The target is a Mor transcription activator domain-containing protein from Flavobacterium, possibly just one domain of it.

Target sequence: MNRYELLKKNKSITFQFVKNGILSYIILRDIEIFESYNSIEDNITKELKYIILAEQYELSVKRIEQIIYNMQSVIT

The binder is a nanobody, numbered sequentially along its chain, and starts as: QLQLVESGGGLVQAGGSMRLSCAASGTDFPSTWGWHRQAPGKQRELVAKIYIAGSTYDDSVKGRFTISRDNTKNTVYLQMNSLKVEDTAVYYCAASELGDPDTLYWGQGTQVTVSS

Predicted starting complex, target first:
């Protein structure tokens, strides 16, 4: 199970934590970024996907790469 | 399931302003919202999108229209300034749910009429 899968499985409690100021809206943004990354056509290179998302979210390409990597990290 | 209801449309003079609203009901968090429009005899076109952070605009509306969201009310807005007769259309709200990015939900639309 990776970080994204855990967050998706528990989205109701995650939304409650954000609504009540326990978690930042940044976690919801990062979920959306990861889902958008996976929705882009497979014939698009990873680097181009990062550039597209960096423009959409006004983040650096490096920051997008870090977010995608973090969401794929295995939870132990 | 998201259900979307637009409001705020009507008749306005060219050069005027109008604000559209779209409220979502349902159990999930809307992630990406969009405003689309369809003029008579034309295809529906994207006007603006708003993400959880960030937004994009069609070139024809940049500098005149502003999309914004209020996450506490599950509501998106479109502030339309410097309206032109060419902006006359039915305006549709669209949204996707976080966790279900491939399903797009649509409102029933609200008419905007810009008279010269």
């Amino acid at each position: 199970m990776n970080r994204y899968e855990l967050l998706k499985k528990n989205k109701s409690i995650t939304f409650q934590f954000v609504k009540n100021g326990i978690l930042s809206y940044i976690i919801l943004r990062d979920i959306e970024i990861f889902e958008s990354y996976n929705s882009i056509e497979d014939n698009i290179t990873k680097e181009l996907k990062y550039i597209i998302l960096a423009e959409q979210y006004e983040l650096s390409v490096k920051r997008i790469e870090q977010i995608i990597y973090n969401m794929q990290s295995v939870i132990t | 399931q998201l259900q979307l209801v637009e409001s705020g449309g009507g008749l306005v003079q060219a050069g005027g302003s109008m604000r559209l609203s779209c409220a979502a009901s349902g159990t999930d968090f809307p992630s990406t919202w969009g405003w689309h429009r369809q003029a008579p005899g034309k295809q529906r076109e994207l006007v603006a999108k708003i993400y959880i952070a960030g937004s994009t605009y069609d070139d024809s509306v940049k500098g005149r229209f502003t999309i914004s969201r209020d996450n506490t009310k599950n509501t998106v807005y479109l502030q339309m300034n410097s309206l032109k007769v060419e902006d006359t259309a039915v305006y549709y709200c669209a949204a996707s749910e976080l966790g279900d990015p491939d399903t797009l939900y649509w409102g029933q639309g609200t008419q905007v009429t810009v008279s010269s």

The target's site is helical, offering hydrophobic and aromatic side chains (Y4, L7, F15, Y25, L28, I31, Y57) among charged and polar ones (K8, K11, R29, E32, E35, Q56). Each design edits the incumbent, the best so far. Every structure, gain, loss and tie here is computed rather than measured.

## Design 1

Q: Binder Y51 rests on target Q56 and Y57, binder L98 on target F15, L28, I31 and E32, and binder G99's backbone hydrogen-bonds to target E35. What do Y51S, L98M and G99Y do?

A: They are predicted to impair binding. No reliable pose emerges, so the cause stays open.

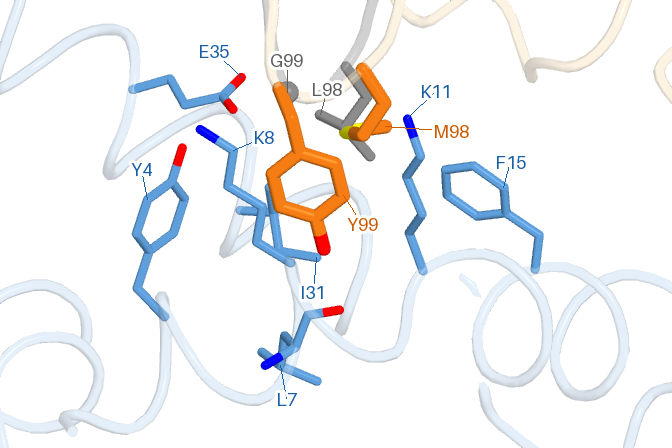
L98M and G99Y near target F15, I31 and E35, with old side chains gray, new ones orange and target residues blue. Dashes in these pictures mark polar contacts in a single prediction; the text counts only contacts that most of the models share.

## Design 2

Q: Binder S31, in CDR1, lies against target E32. What does S31T do?

A: Computed binding goes down sharply. The binder's placement is uncertain, but threonine's added methyl may crowd a position suited to a small residue.

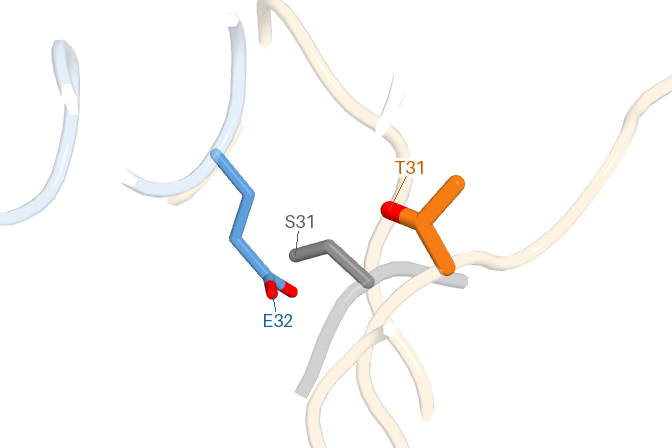
S31T beside target E32.

## Design 3

Q: In CDR2, binder I52 touches target L28, R29 and E32, its backbone hydrogen-bonding to the last. What if I52Q accompanies Y51S, beside target Q56 and Y57?

A: The pair is computed to be unfavorable, with no trustworthy structure. Both edits give up nonpolar surface, which may matter.

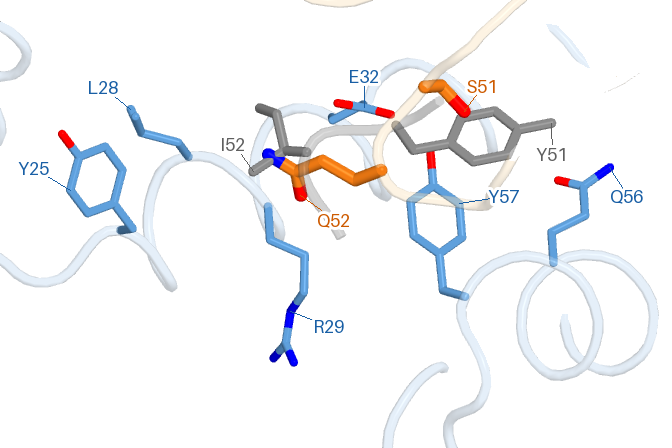
I52Q and Y51S near target L28, R29, E32 and Y57.

## Design 4

Q: Binder G99, in CDR3, holds target E35 through its backbone. How does G99A fare?

A: It is predicted to destabilize the complex greatly, leaving the pose unresolved. Perhaps alanine costs backbone freedom without reaching anything that repays it.

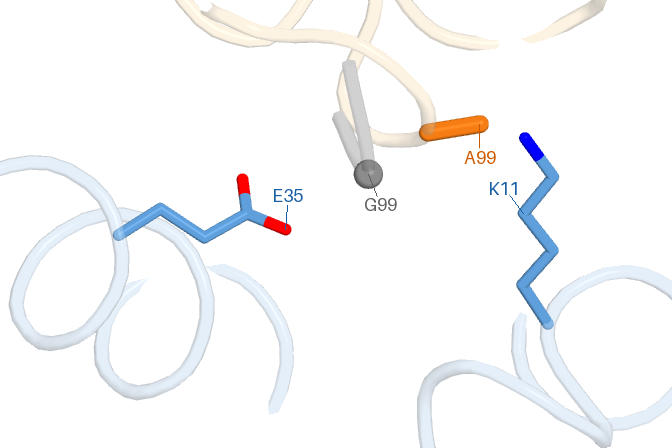
G99A laid onto the incumbent's pose, near target K11 and E35.

## Design 5

Q: Binder Y51 meets target Q56 and Y57, and binder A53 meets target R29. What if Y51N and A53Y move the ring along CDR2?

A: Computed binding falls steeply. Without a dependable pose, contacts cannot explain why.

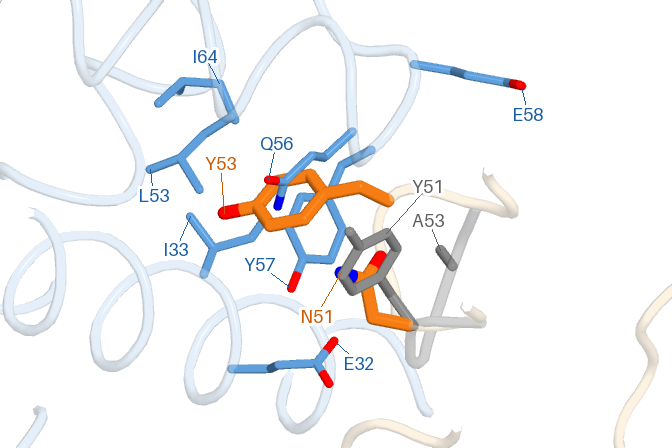
A53Y and Y51N overlaid on the incumbent's pose, near target Q56 and Y57.

## Design 6

Q: Binder F29 and L98 share target F15 and L28, while binder T32 hydrogen-bonds to target E32. What follows from F29L, T32L and L98F?

A: They are predicted to impair binding severely, and no clear pose forms. The hydrophobic patch may care about shape, though no edit is tested separately.

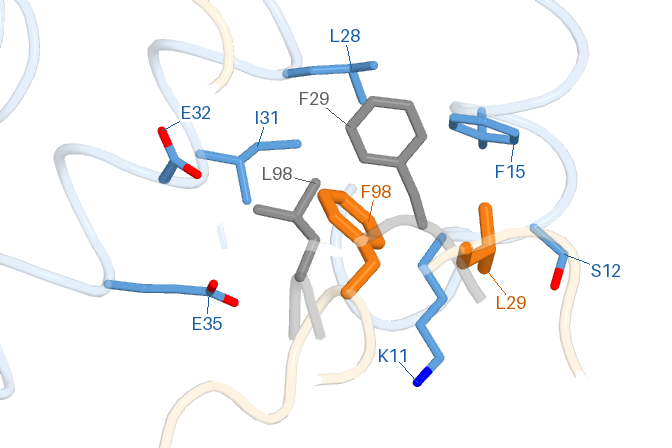
L98F and F29L around target F15, L28 and I31.

## Design 7

Q: Binder Y51 contacts target Q56 and Y57, binder I52 contacts target L28, R29 and E32, and binder S55 grazes target Q56. What about Y51N, I52Y and S55G?

A: Computed binding is essentially unchanged, and the incumbent stays. Binder Y52 keeps isoleucine's contacts, N51 meets target E32, and binder G55 has no lasting partner. Binder S31 gains a hydrogen bond to target E32 as binder T32 loses one. Binder F29 adds target V18, and binder A53 trades target R29 for Y57. Gains and losses plausibly cancel.

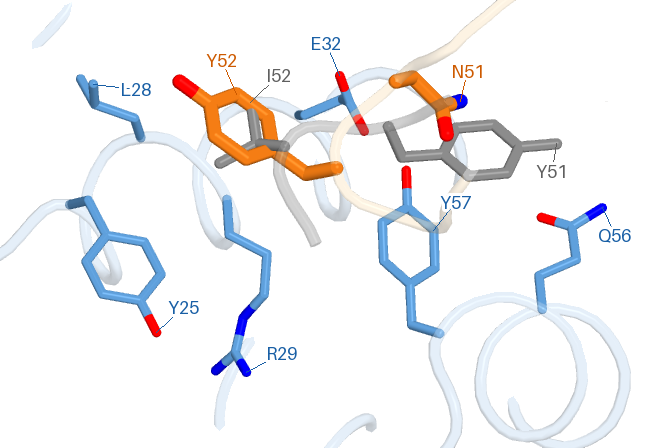
I52Y and Y51N near target L28, R29, E32 and Y57.

## Design 8

Q: Binder G99's backbone bonds to the acidic target E35. What does a positive charge, G99K, bring?

A: It is computed to be strongly unfavorable, with no settled pose. A nearby opposite charge apparently does not suffice.

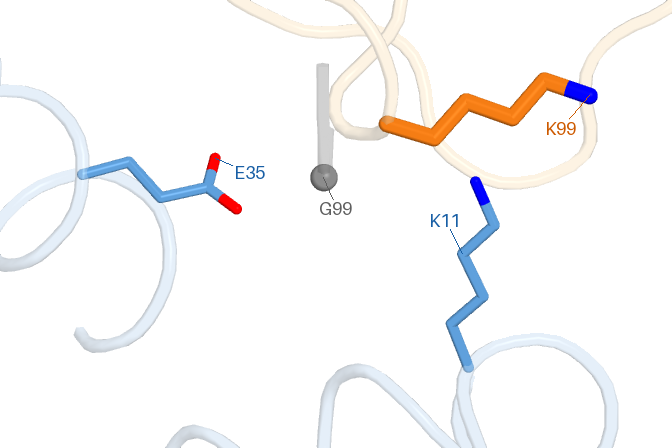
G99K placed on the incumbent's pose, near target K11 and E35.

## Design 9

Q: Binder A53 touches target R29, and binder L98 covers target F15, L28, I31 and E32. How do A53D and L98G fare?

A: Computed binding drops heavily. No credible pose results; removing leucine's hydrophobic bulk is a plausible cause, but aspartate may contribute.

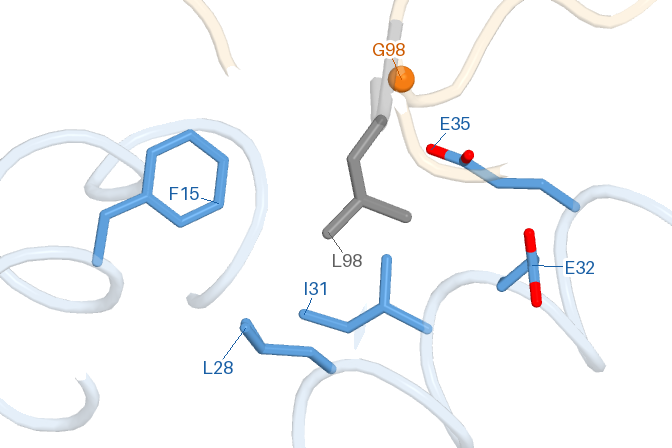
L98G laid onto the incumbent's pose, near target F15, L28 and I31.

## Design 10

Q: Binder F29 lies on target F15, Y25 and L28, binder Y51 on target Q56 and Y57, and binder A53 on target R29. What do F29R, Y51R and A53V do?

A: They are predicted to destabilize the complex greatly, leaving its geometry uncertain. Placing charge against a hydrophobic patch is one possible cost.

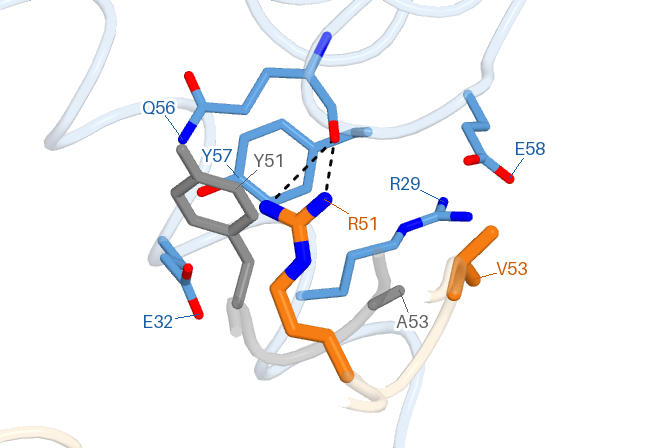
A53V and Y51R near target R29, Q56 and Y57.

## Design 11

Q: Binder T32, in CDR1, hydrogen-bonds to target E32 through backbone and side chain. What does T32I do?

A: It is predicted to improve binding and becomes the incumbent. Binder I32 now rests against target E32, while binder S31 gains a hydrogen bond to it. The glutamate may thus gain nonpolar cover while keeping a polar partner.

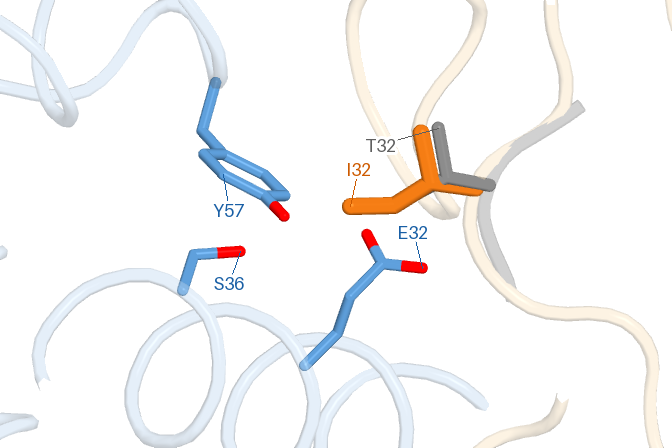
T32I near target E32, S36 and Y57.

## Design 12

Q: Binder I32 leans on target E32. What happens when I32V removes a carbon?

A: Computed binding holds about level, and the incumbent keeps isoleucine. Valine makes the same contact, suggesting that carbon contributes little.

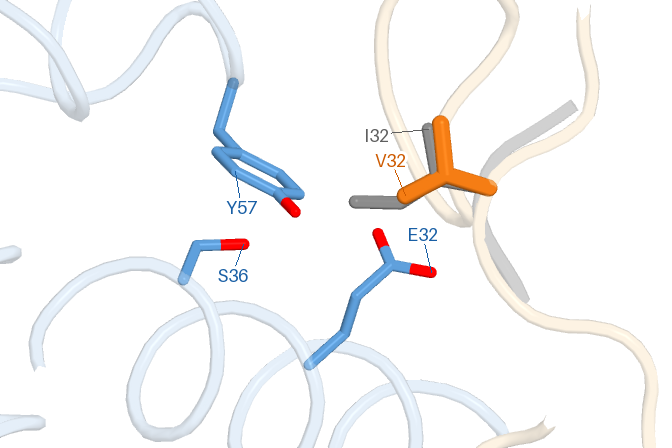
I32V near target E32, S36 and Y57.

## Design 13

Q: Binder Y51 sits against target Q56 and Y57, and binder A53 against target R29. What if Y51G and A53G remove both side chains?

A: Computed binding goes up, and both edits carry forward. The glycines only brush the target, and binder L98 loses target F15, so contacts do not explain the gain. CDR2 might settle more easily.

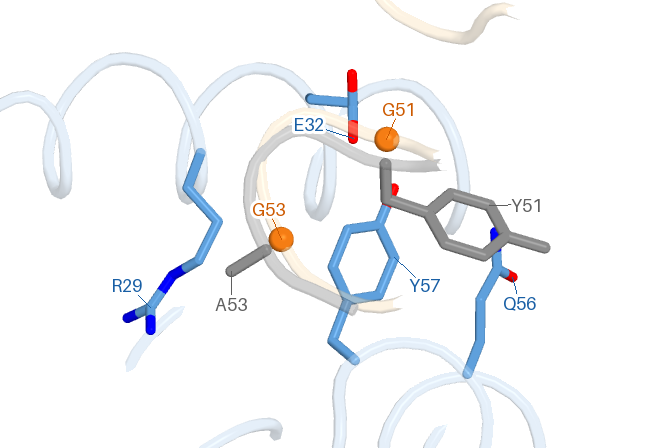
A53G and Y51G near target R29, E32, Q56 and Y57.

## Design 14

Q: Binder I32 contacts target E32, while binder D100 skims target E35 and binder P101 rests on it. What about I32F, D100K and P101E?

A: They are computed to be highly unfavorable, with no reliable pose. The ring may be too bulky, or the new glutamate may repel target E35.

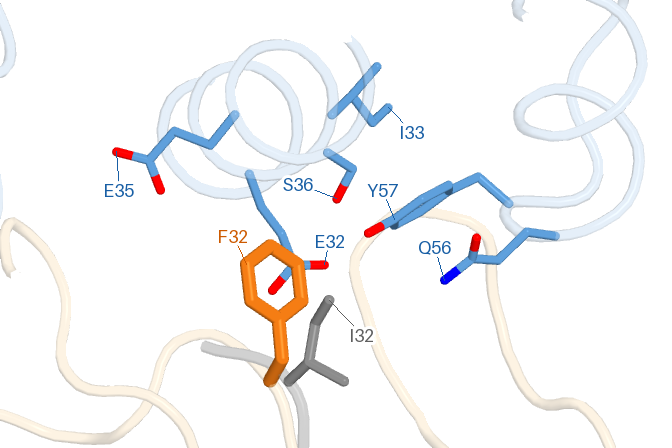
I32F overlaid on the incumbent's pose, near target E32, S36 and Y57.

## Design 15

Q: Binder I32 touches target E32, binder G51 hardly reaches it, and binder G99's backbone bonds to target E35. What do I32T, G51Y and G99F do?

A: They are predicted to stabilize the complex, giving a new incumbent. Binder F99 keeps the backbone bond and nestles among target Y4, L7, K8, K11, F15 and I31. Binder T32 and Y51 recover their original contacts, and binder L98 regains target F15. Burying a ring among hydrophobic residues and lysine stems probably helps, although its effect is not separated from the reversions.

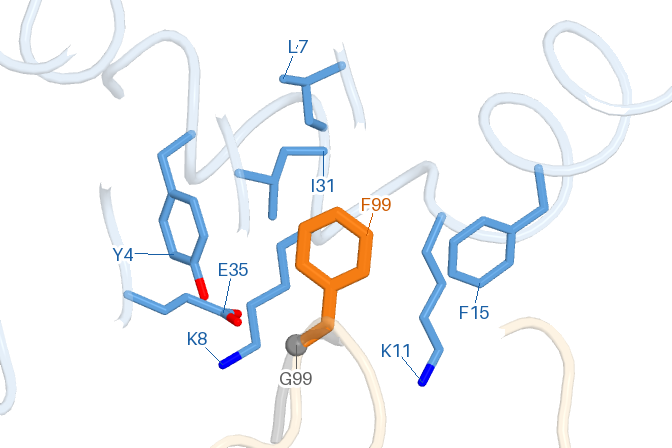
G99F among target Y4, L7, K8, K11, F15 and I31.

## Design 16

Q: Binder S31 hydrogen-bonds to target E32, binder Y51 meets target Q56 and Y57, and binder G54 grazes target Q56. How do S31R, Y51N and G54L fare?

A: Computed binding goes far down. Binder R31 touches target E32, forms a salt bridge with target E35 and hydrogen-bonds to target S36. Binder N51 keeps target Y57, binder L54 meets target Q56 and E58, and binder F29 adds target V18 and K19. Yet target E32 loses its hydrogen bonds to binder S31 and the binder T32 backbone, which may outweigh these additions.

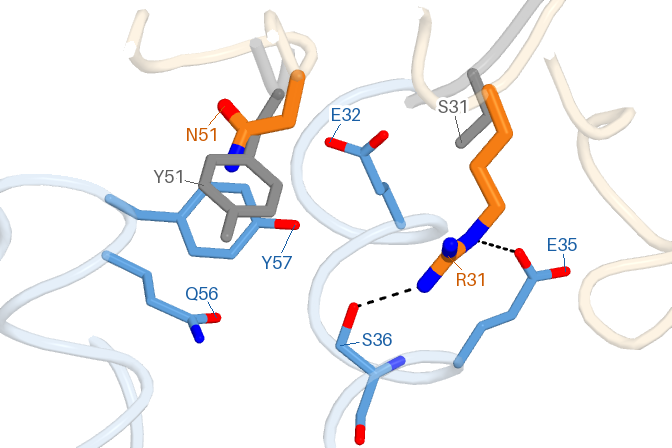
Y51N and S31R near target E32, E35, S36 and Y57.

## Design 17

Q: Binder S31 bonds to target E32, binder I52 covers target Y25, L28, R29 and E32, and binder F99 fills the patch around target L7 and F15. What follows from S31Y, I52Y and F99D?

A: They are predicted to impair binding severely, without a convincing pose. I52Y was tolerated in design 7, so suspicion falls on bulk at binder position 31 or charge replacing the buried ring.

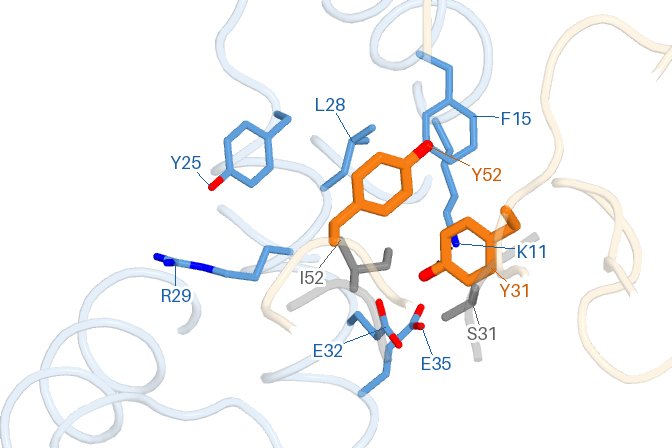
I52Y and S31Y near target Y25, L28, R29 and E32.

## What the target wants

The best overall is design 15, predicted to bind far better than the start, from which it differs only by A53G and G99F.

Final sequence: QLQLVESGGGLVQAGGSMRLSCAASGTDFPSTWGWHRQAPGKQRELVAKIYIGGSTYDDSVKGRFTISRDNTKNTVYLQMNSLKVEDTAVYYCAASELFDPDTLYWGQGTQVTVSS

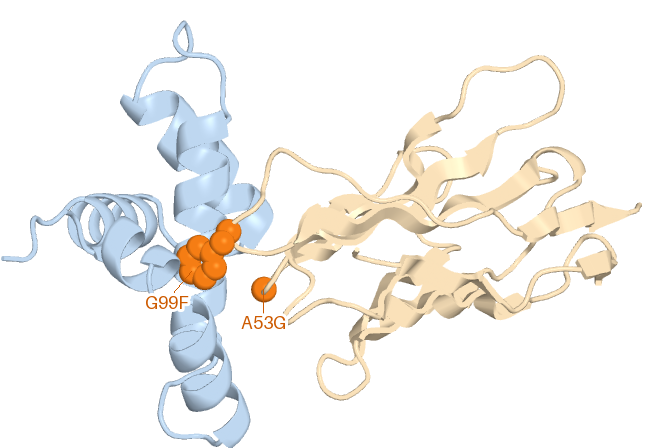
The final complex, with target pale blue, binder pale orange, and the changes A53G and G99F as orange spheres.

The predictions favor hydrophobic binder residues F29, I52 and L98 over target F15, Y25, L28 and I31, extended by binder F99 toward target Y4 and L7, with its backbone bonded to target E35. They favor hydrogen bonds to target E32 from binder S31, T32 and the I52 backbone, though isoleucine or valine also serves at binder position 32. In CDR2, glycine suits position 53, while tyrosine and glycine both appear at 51 in improved designs.

The predictions disfavor threonine at binder position 31 and alanine or lysine at 99. Less certainly, since those edits come in groups, they argue against bulky residues at 31, a ring at 32, anything larger than alanine at 53, and replacing binder F29 or L98.